Target, a bacterial cysteine hydrolase family protein: MTLRAIGIDTALIIIDLQQGTAKNPFIHPIGGVIENASKLVTVFRRHQFPVVFISFRPNARPSRNDSIKTGAQEAPVDFLSPLPALHPAPGDILIEKTTWSAFAGTELDPILKERGITRLVLAGVATSIGVESSARAAYDLGYGLVVVSDAITDLRRETHDNSLERVFPIIAEIGLTVDVIGAFED

Starting design, a 68-residue minibinder: MRKKTKKFYDSLTPEQKIKLAEIVWWGSQEEQDELFDKMGVKTEEDYEEFIEDIPELFEKDVKKEEKQ

Co-folded model of the target and the binder:
Amino acid sequence: MTLRAIGIDTALIIIDLQQGTAKNPFIHPIGGVIENASKLVTVFRRHQFPVVFISFRPNARPSRNDSIKTGAQEAPVDFLSPLPALHPAPGDILIEKTTWSAFAGTELDPILKERGITRLVLAGVATSIGVESSARAAYDLGYGLVVVSDAITDLRRETHDNSLERVFPIIAEIGLTVDVIGAFED
Amino acid sequence: MRKKTKKFYDSLTPEQKIKLAEIVWWGSQEEQDELFDKMGVKTEEDYEEFIEDIPELFEKDVKKEEKQ
Repeated sequence: MTLRAIGIDTALIIIDLQQGTAKNPFIHPIGGVIENASKLVTVFRRHQFPVVFISFRPNARPSRNDSIKTGAQEAPVDFLSPLPALHPAPGDILIEKTTWSAFAGTELDPILKERGITRLVLAGVATSIGVESSARAAYDLGYGLVVVSDAITDLRRETHDNSLERVFPIIAEIGLTVDVIGAFED
Repeated sequence: MRKKTKKFYDSLTPEQKIKLAEIVWWGSQEEQDELFDKMGVKTEEDYEEFIEDIPELFEKDVKKEEKQ
């Protein structure tokens, strides 16, 4: 019901809300998801708690089709960039991932641990892909979790609902954007 | 935009468009490689154009769905 209070041990993780992915045919209008994520960024930054933007680079996994991948470092910067509406700022943490989990093959875990972070607030896309994979990995790594149910969406209703109804309740607190904002300590 | 990309996209059913979005962003390496082969994506320039064109087409469809 009411979220546990959010304090200095908590970071915001925004998953794959970037120029390229935001145009996908998600089951919810993406404008609302972006607006909610922006509110989360604002409150976290105002309290000087870490804000992490995760960007997904498609077809950049350790691949056996290297002819395409040799140019991946020169892919258009804009489609990987966090959305301007999220107001990315100097001092925010930017992580690029090449697969579903924000933790797989990235520096996210050591960066968070160095900052004393033990709890994550998760938002972004897609609910059953990057968000769920990252939530499961974070749970296995010992993080407390909050999933922001009105700041996530998916390409399919069935997979979105499965994540929210069957997976996230086992491993996380679930709340609305307003619940997260209301849980901040003064 | 490549005519081949537009023609391909316009031939898809709504379910096939959802599958396309899954493959382009989060699909397996094999699925992505098969798509790129089919679409003649061979160079960095082909890739850059394709990865910019597909989201634009998605955005147009999403905006149509949002109108009353």

The site on the target combined a largely nonpolar surface (Pro25, Phe56, Pro58, Phe79, Trp100, Ile129, Leu155) with polar and charged residues such as Lys23, Asn59 and Arg156. Helices 2, 3 and 4 of the binder faced it. All structures and binding effects here were computed and would need experimental confirmation.

## Mutant 1: Ala21Ser

If tested, Ala21Ser was expected to fall far behind the starting design. Binder Ala21, in helix 2, had rested against target Leu155, and with serine no reliable binding mode emerged. A hydroxyl may have been poorly suited to this nonpolar contact. The starting design remained the current lead.

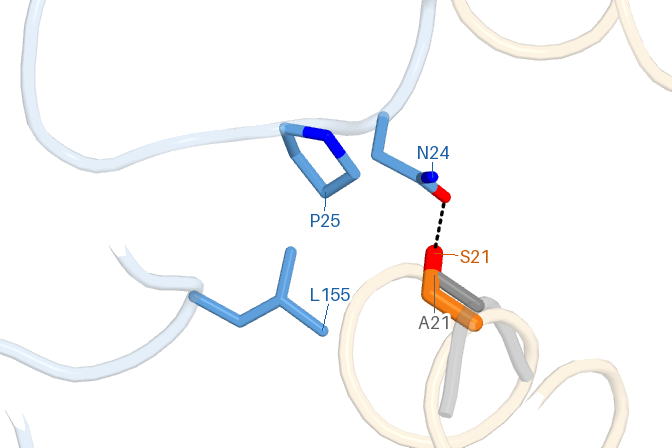
Ala21Ser beside target Asn24, Pro25 and Leu155, with the old side chain gray, the new one orange and target residues blue. These views use one predicted model apiece and draw its polar contacts as dashes; the text follows the consensus of the predictions, so the two can differ.

## Mutant 2: Phe58Leu

Phe58Leu was predicted to favor binding and became the current lead. In helix 4, phenylalanine had touched target Asn24 and Pro25, whereas leucine touched only Pro25. Binder Asp33 gained a salt bridge to target Arg64, while Ile18 and Ala21 lost some packing. Leucine perhaps let the binder seat better overall.

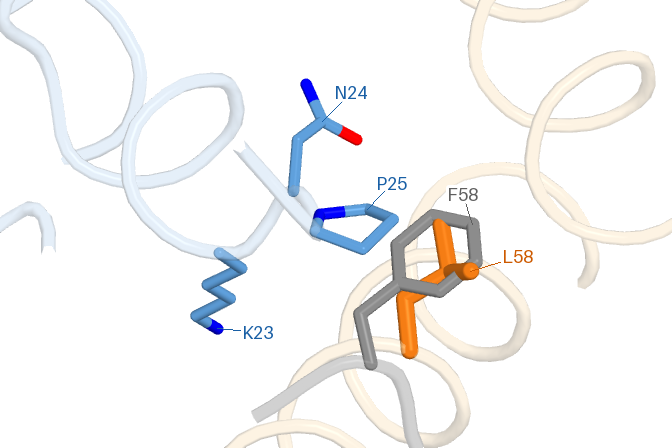
Phe58Leu with target Lys23, Asn24 and Pro25.

## Mutant 3: Trp25Phe, Lys38Ile

Trp25Phe with Lys38Ile was annotated as strongly affinity-reducing in the prediction and was dropped. Binder Trp25, in helix 2, had spanned target Gly20, Thr21, Phe56, Pro58 and Phe79. The smaller ring picked up Asn24 but lost Phe56 and Pro58. Position 38 made no lasting target contact in either form, so the reduced aromatic surface was the likelier cause.

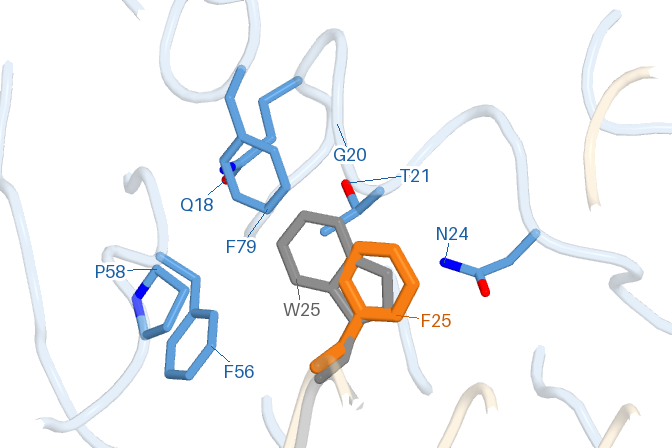
Trp25Phe with target Gly20, Thr21, Phe56, Pro58 and Phe79.

## Mutant 4: Lys19Glu, Glu48Met, Pro55Ala

Predicted affinity after Lys19Glu, Glu48Met and Pro55Ala improved, and all three entered the current lead. The binder shifted, and Met48 and Ala55 in helix 4 both reached target Phe79, with Ala55 keeping proline's contact to Lys23. Position 19 only grazed target Arg156 before and after. Added nonpolar packing and a helix relieved of proline could both have helped, but their effects were not separated.

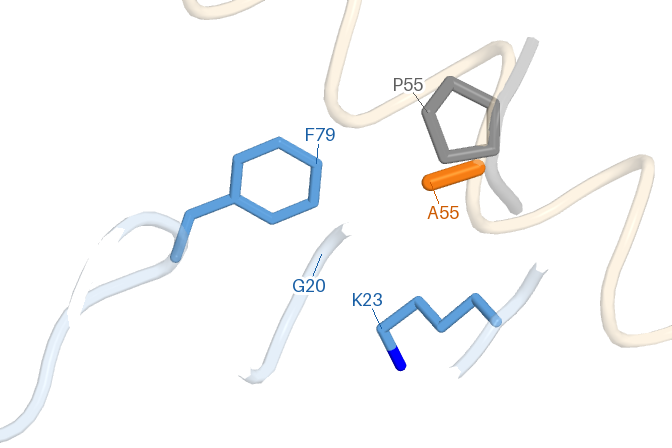
Pro55Ala with target Gly20, Lys23 and Phe79.

## Mutant 5: Thr43Ser, Met48Glu

For the Thr43Ser, Met48Glu variant, predicted binding deteriorated, so the current lead stayed. Binder loop position 43 had no stable target contact either way. Glu48 lay against target Pro76 instead of Phe79, and binder Glu52 also lost Phe79. This suggested that methionine suited the aromatic patch better than a carboxylate did.

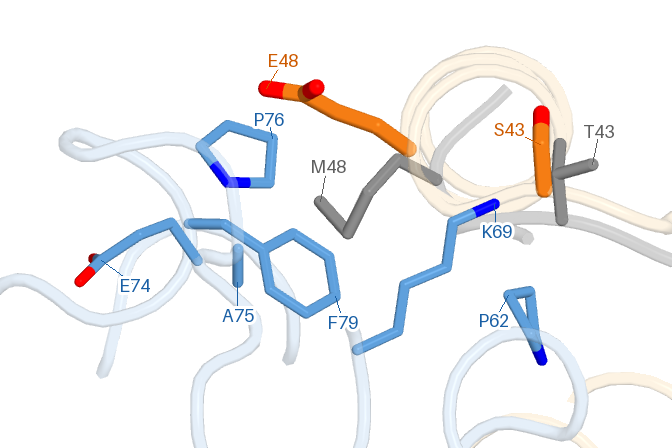
Met48Glu and Thr43Ser with target Glu74, Pro76 and Phe79.

## Mutant 6: Trp26Phe, Ala55Leu

Following Trp26Phe and Ala55Leu, modelled binding was greatly reduced, and neither was kept. Binder Trp26, in helix 2, had fitted among target Phe26, Phe56, Trp100, Ala126, Ile129 and Leu155. Phenylalanine retained only Trp100, Ile129 and Leu155, and the backbone hydrogen bond to Trp100 disappeared. Leu55 added a contact with target Gly20. An underfilled pocket, crowding at 55, or both may have been responsible.

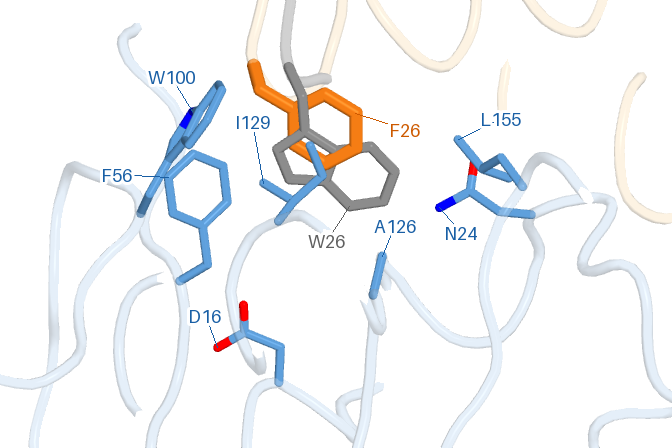
Trp26Phe with target Phe56, Trp100, Ala126, Ile129 and Leu155.

## Mutant 7: Glu44Ala, Glu59Ala

Glu44Ala with Glu59Ala was expected to trail the current lead if tested, and was set aside. In helix 4, Glu44 had only brushed target Arg57, while Ala44 made a backbone hydrogen bond to Ser67. Ala59 still touched target Lys23 but could not form the salt bridge. Binder contacts with target Phe79 and Leu80 also thinned, leaving the cause uncertain.

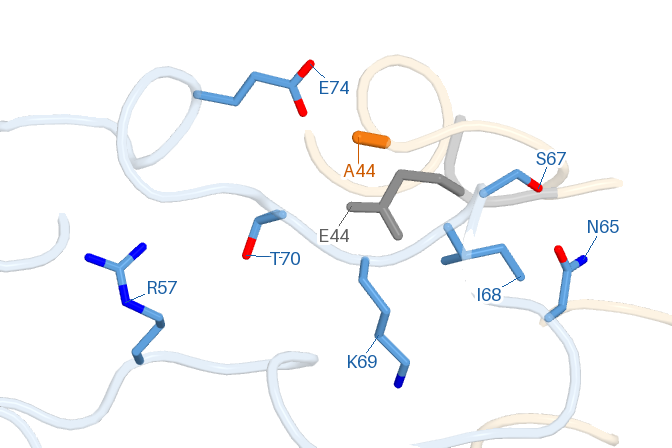
Glu44Ala with target Arg57, Ser67 and Glu74.

## Mutant 8: Glu19Gln, Ala21Val

Glu19Gln with Ala21Val was computed to be very unfavorable for binding and was discarded. Position 19 stayed at the fringe of target Arg156. Val21 pressed on target Asn24 and Leu155, which alanine had only skimmed, while binder Trp25 lost Leu80 and Ala55 lost Phe79. Given the serine result, position 21 seemed to need a side chain both small and nonpolar.

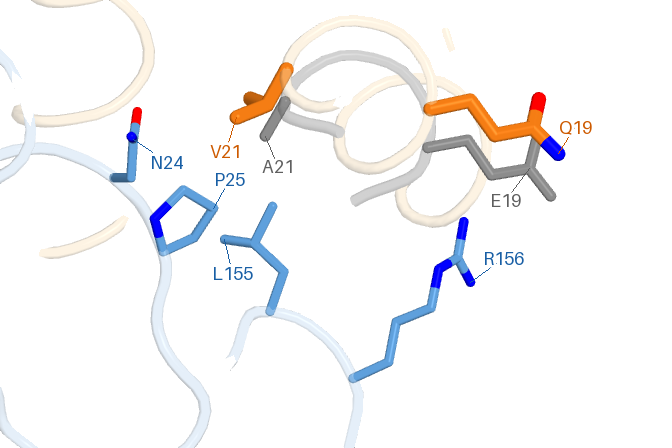
Ala21Val and Glu19Gln with target Asn24, Leu155 and Arg156.

## Mutant 9: Ile18Phe

The computed annotation for Ile18Phe was strongly affinity-reducing, so isoleucine stayed. In helix 2, it had lain against target Arg156, whereas the ring met Pro25 instead, and binder Trp26 lost target Ala126. The bulkier group may have disturbed the seating of this helix.

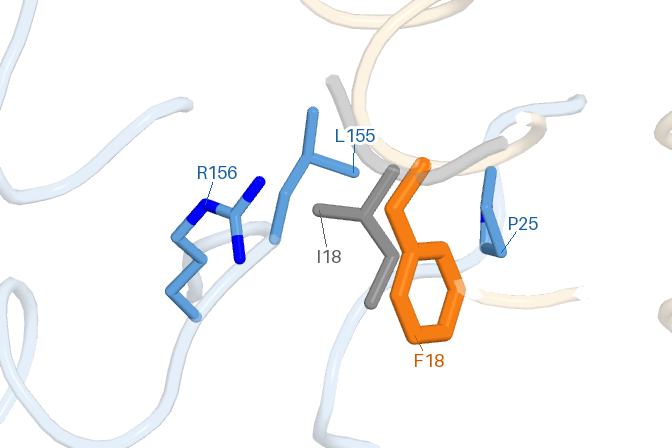
Ile18Phe with target Pro25, Leu155 and Arg156.

## Mutant 10: Gln32Asn, Glu44Val

Predicted affinity after Gln32Asn and Glu44Val was essentially unchanged, and the current lead was retained. The shorter Asn32, in helix 3, lost glutamine's contact with target Asn59. Val44 gained packing against target Ile68 and Glu74 and a backbone hydrogen bond to Ser67. These changes may have cancelled, or each may have mattered little.

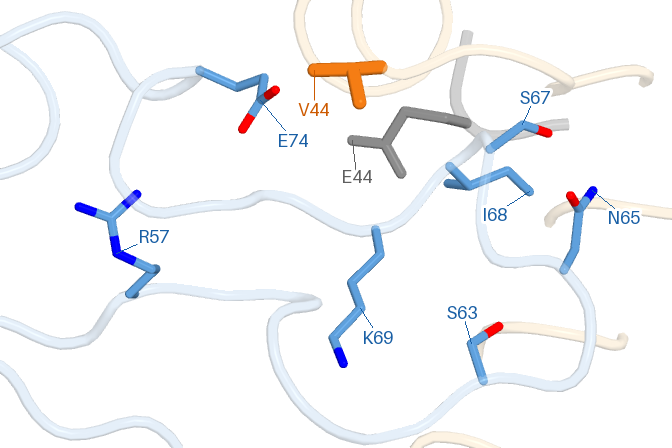
Glu44Val with target Ser67, Ile68 and Glu74.

## Mutant 11: Leu58Val

For the Leu58Val variant, predicted binding deteriorated sharply, and leucine was kept. Valine touched target Asn24 as well as Pro25, as phenylalanine had, but binder Trp25 lost target Leu80 and Ala55 lost Phe79. Shape seemed to matter more than size alone, and valine's branching next to the backbone is also less suited to a helix.

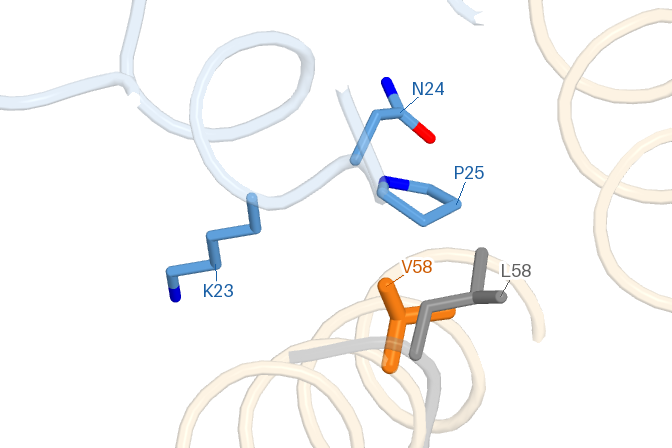
Leu58Val with target Lys23, Asn24 and Pro25.

## Mutant 12: Trp25Ser, Leu58Ile

Following Trp25Ser and Leu58Ile, computed binding was much reduced, and both were rejected. Ser25 traded all of tryptophan's packing for a hydrogen bond to target Asn24. Ile58, branched like valine, touched target Asn24 and Pro25. The binder moved, and its Trp26 lost packing against target Trp100. Both substitutions plausibly contributed.

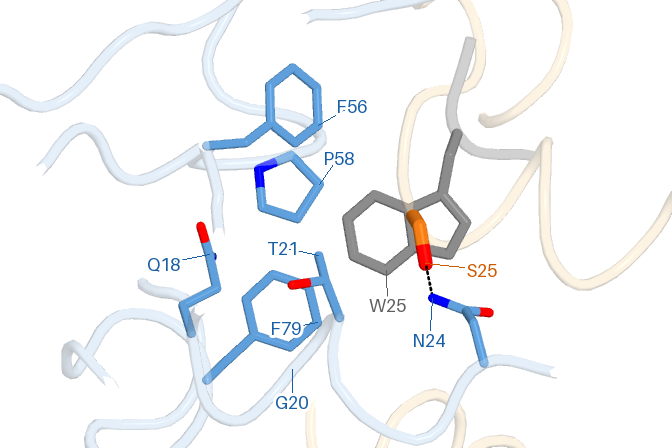
Trp25Ser with target Asn24, Phe56, Pro58 and Phe79.

## Mutant 13: Phe36Asn, Glu59Gln

If tested, Phe36Asn with Glu59Gln was expected to beat the current lead, which it therefore replaced. In helix 3, Phe36 had leaned on target Ala60 and Arg61, whereas Asn36 hydrogen-bonded to Asn59 and touched Ile68. An amide may have suited this polar loop better. Binder Trp26 also gained a hydrogen bond to target Asp16. Gln59 kept its packing against target Lys23 without the salt bridge, which thus appeared dispensable here.

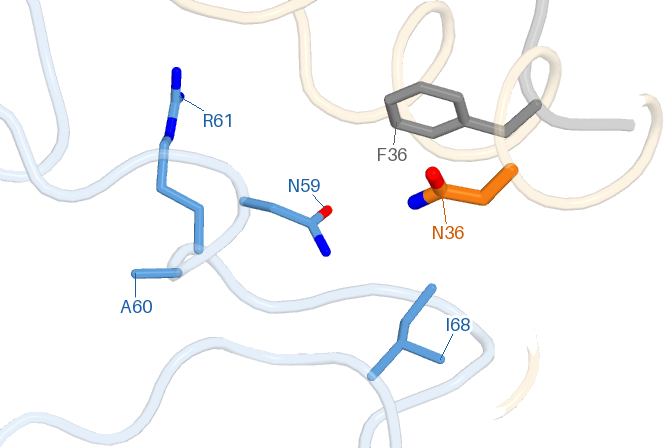
Phe36Asn with target Asn59, Ala60, Arg61 and Ile68.

## Mutant 14: Glu15Gln, Glu19Tyr, Glu22Gln

Together, Glu15Gln, Glu19Tyr and Glu22Gln were predicted to be very unfavorable for binding and were not adopted. Binder Glu15 and Glu22, in helix 2, had both formed salt bridges to target Arg156. Gln15 lost contact, Gln22 offered a hydrogen bond instead, and Tyr19 settled against the arginine. These neutral contacts apparently could not replace the charge pairing.

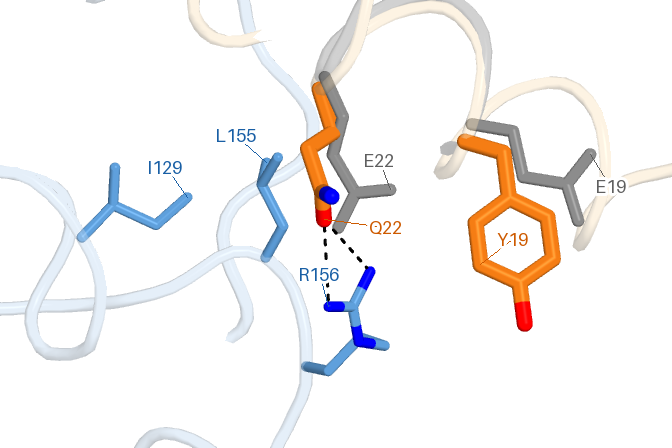
Glu22Gln and Glu19Tyr with target Ile129, Leu155 and Arg156.

## Mutant 15: Ala55Glu

Ala55Glu was annotated as strongly affinity-reducing in the model, so alanine remained. Glutamate touched target Gly20 and Lys23 but lost Phe79 and formed no salt bridge with the lysine. Binder Trp25 and Met48 both lost target Leu80. As with leucine, a larger side chain probably fitted this space poorly.

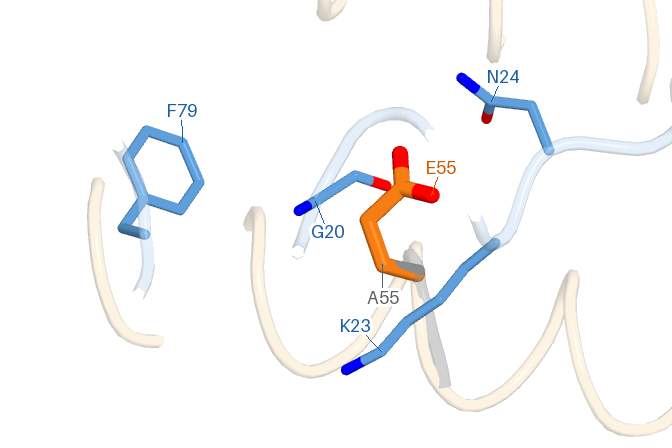
Ala55Glu with target Gly20, Lys23 and Phe79.

## Mutant 16: Trp26Phe, Thr43Ser, Ile51Glu

Predicted affinity after Trp26Phe, Thr43Ser and Ile51Glu fell steeply, and none was carried forward. No dependable complex was obtained, so the new contacts were unknown. Binder Trp26 had filled its pocket and hydrogen-bonded to target Asp16, Ile51 had covered Phe79, and Thr43 had been peripheral. Weakening two nonpolar contacts at once was a plausible explanation.

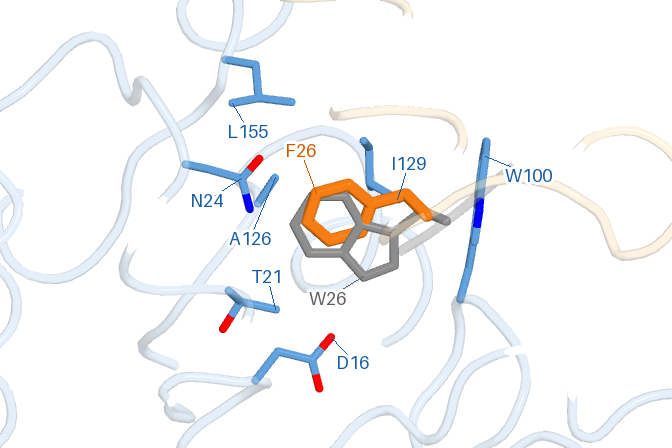
Trp26Phe with target Asp16, Trp100, Ala126, Ile129 and Leu155.

## Mutant 17: Glu15Asp, Ile18Asp

For the Glu15Asp, Ile18Asp variant, modelled binding deteriorated severely, and the current lead stood. Binder Glu15 had paired with target Arg156 while Ile18 lay against it. The variant had no reliable placement on the target. Negative charge alone seemed insufficient, perhaps because aspartate is short and lacks isoleucine's nonpolar surface.

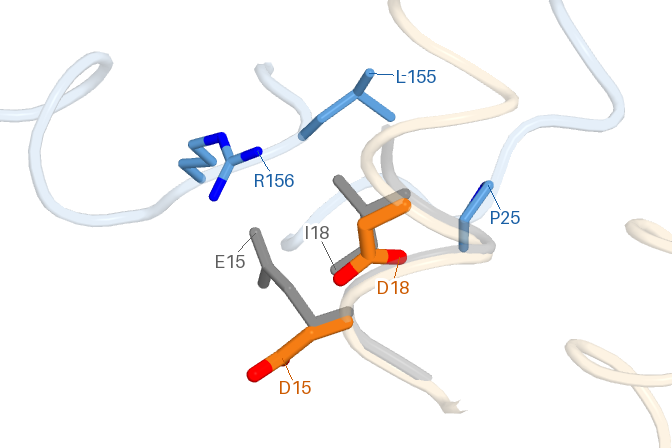
Ile18Asp and Glu15Asp with target Pro25, Leu155 and Arg156.

## Final design and target preferences

The best design was mutant 13, carrying Lys19Glu, Phe36Asn, Glu48Met, Pro55Ala, Phe58Leu and Glu59Gln. It was predicted to bind far better than the starting design, with a confidently modelled interface.

Final sequence: MRKKTKKFYDSLTPEQKIELAEIVWWGSQEEQDELNDKMGVKTEEDYMEFIEDIAELLQKDVKKEEKQ

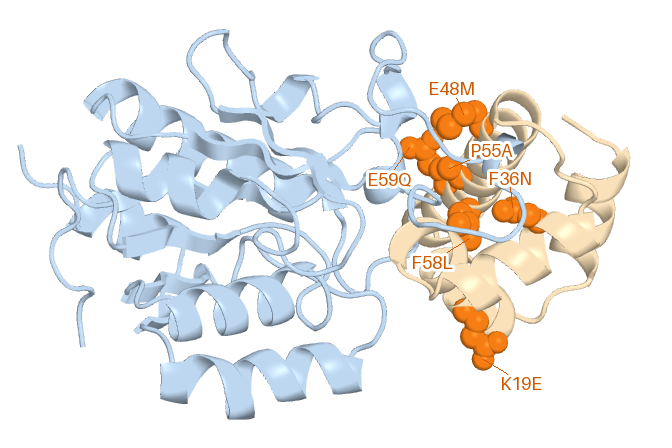
The final complex, with the target pale blue, the binder pale orange and side chains differing from the start as orange spheres.

The predictions favored two binder tryptophans at the center: Trp25 across target Phe56, Pro58 and Phe79, and Trp26 in the pocket around Trp100. Target Phe79 and Leu80 were best met by nonpolar Met48, Ile51 and Ala55, and Pro25 by Leu58. Target Arg156 was best matched by binder glutamates at 15 and 22 with isoleucine at 18. The polar target loop accepted binder Gln29 and Asn36 at Asn59, and Asp33 and Asp37 at Arg64.

The predictions argued against smaller side chains at binder positions 25 and 26, anything larger than alanine at 21 or 55, phenylalanine at 18, and valine or isoleucine at 58. They also disfavored acids facing target Phe79 and neutralizing the glutamates around Arg156. Several of these preferences rested on combined substitutions and were less certain than those isolated at 18, 21, 55 and 58.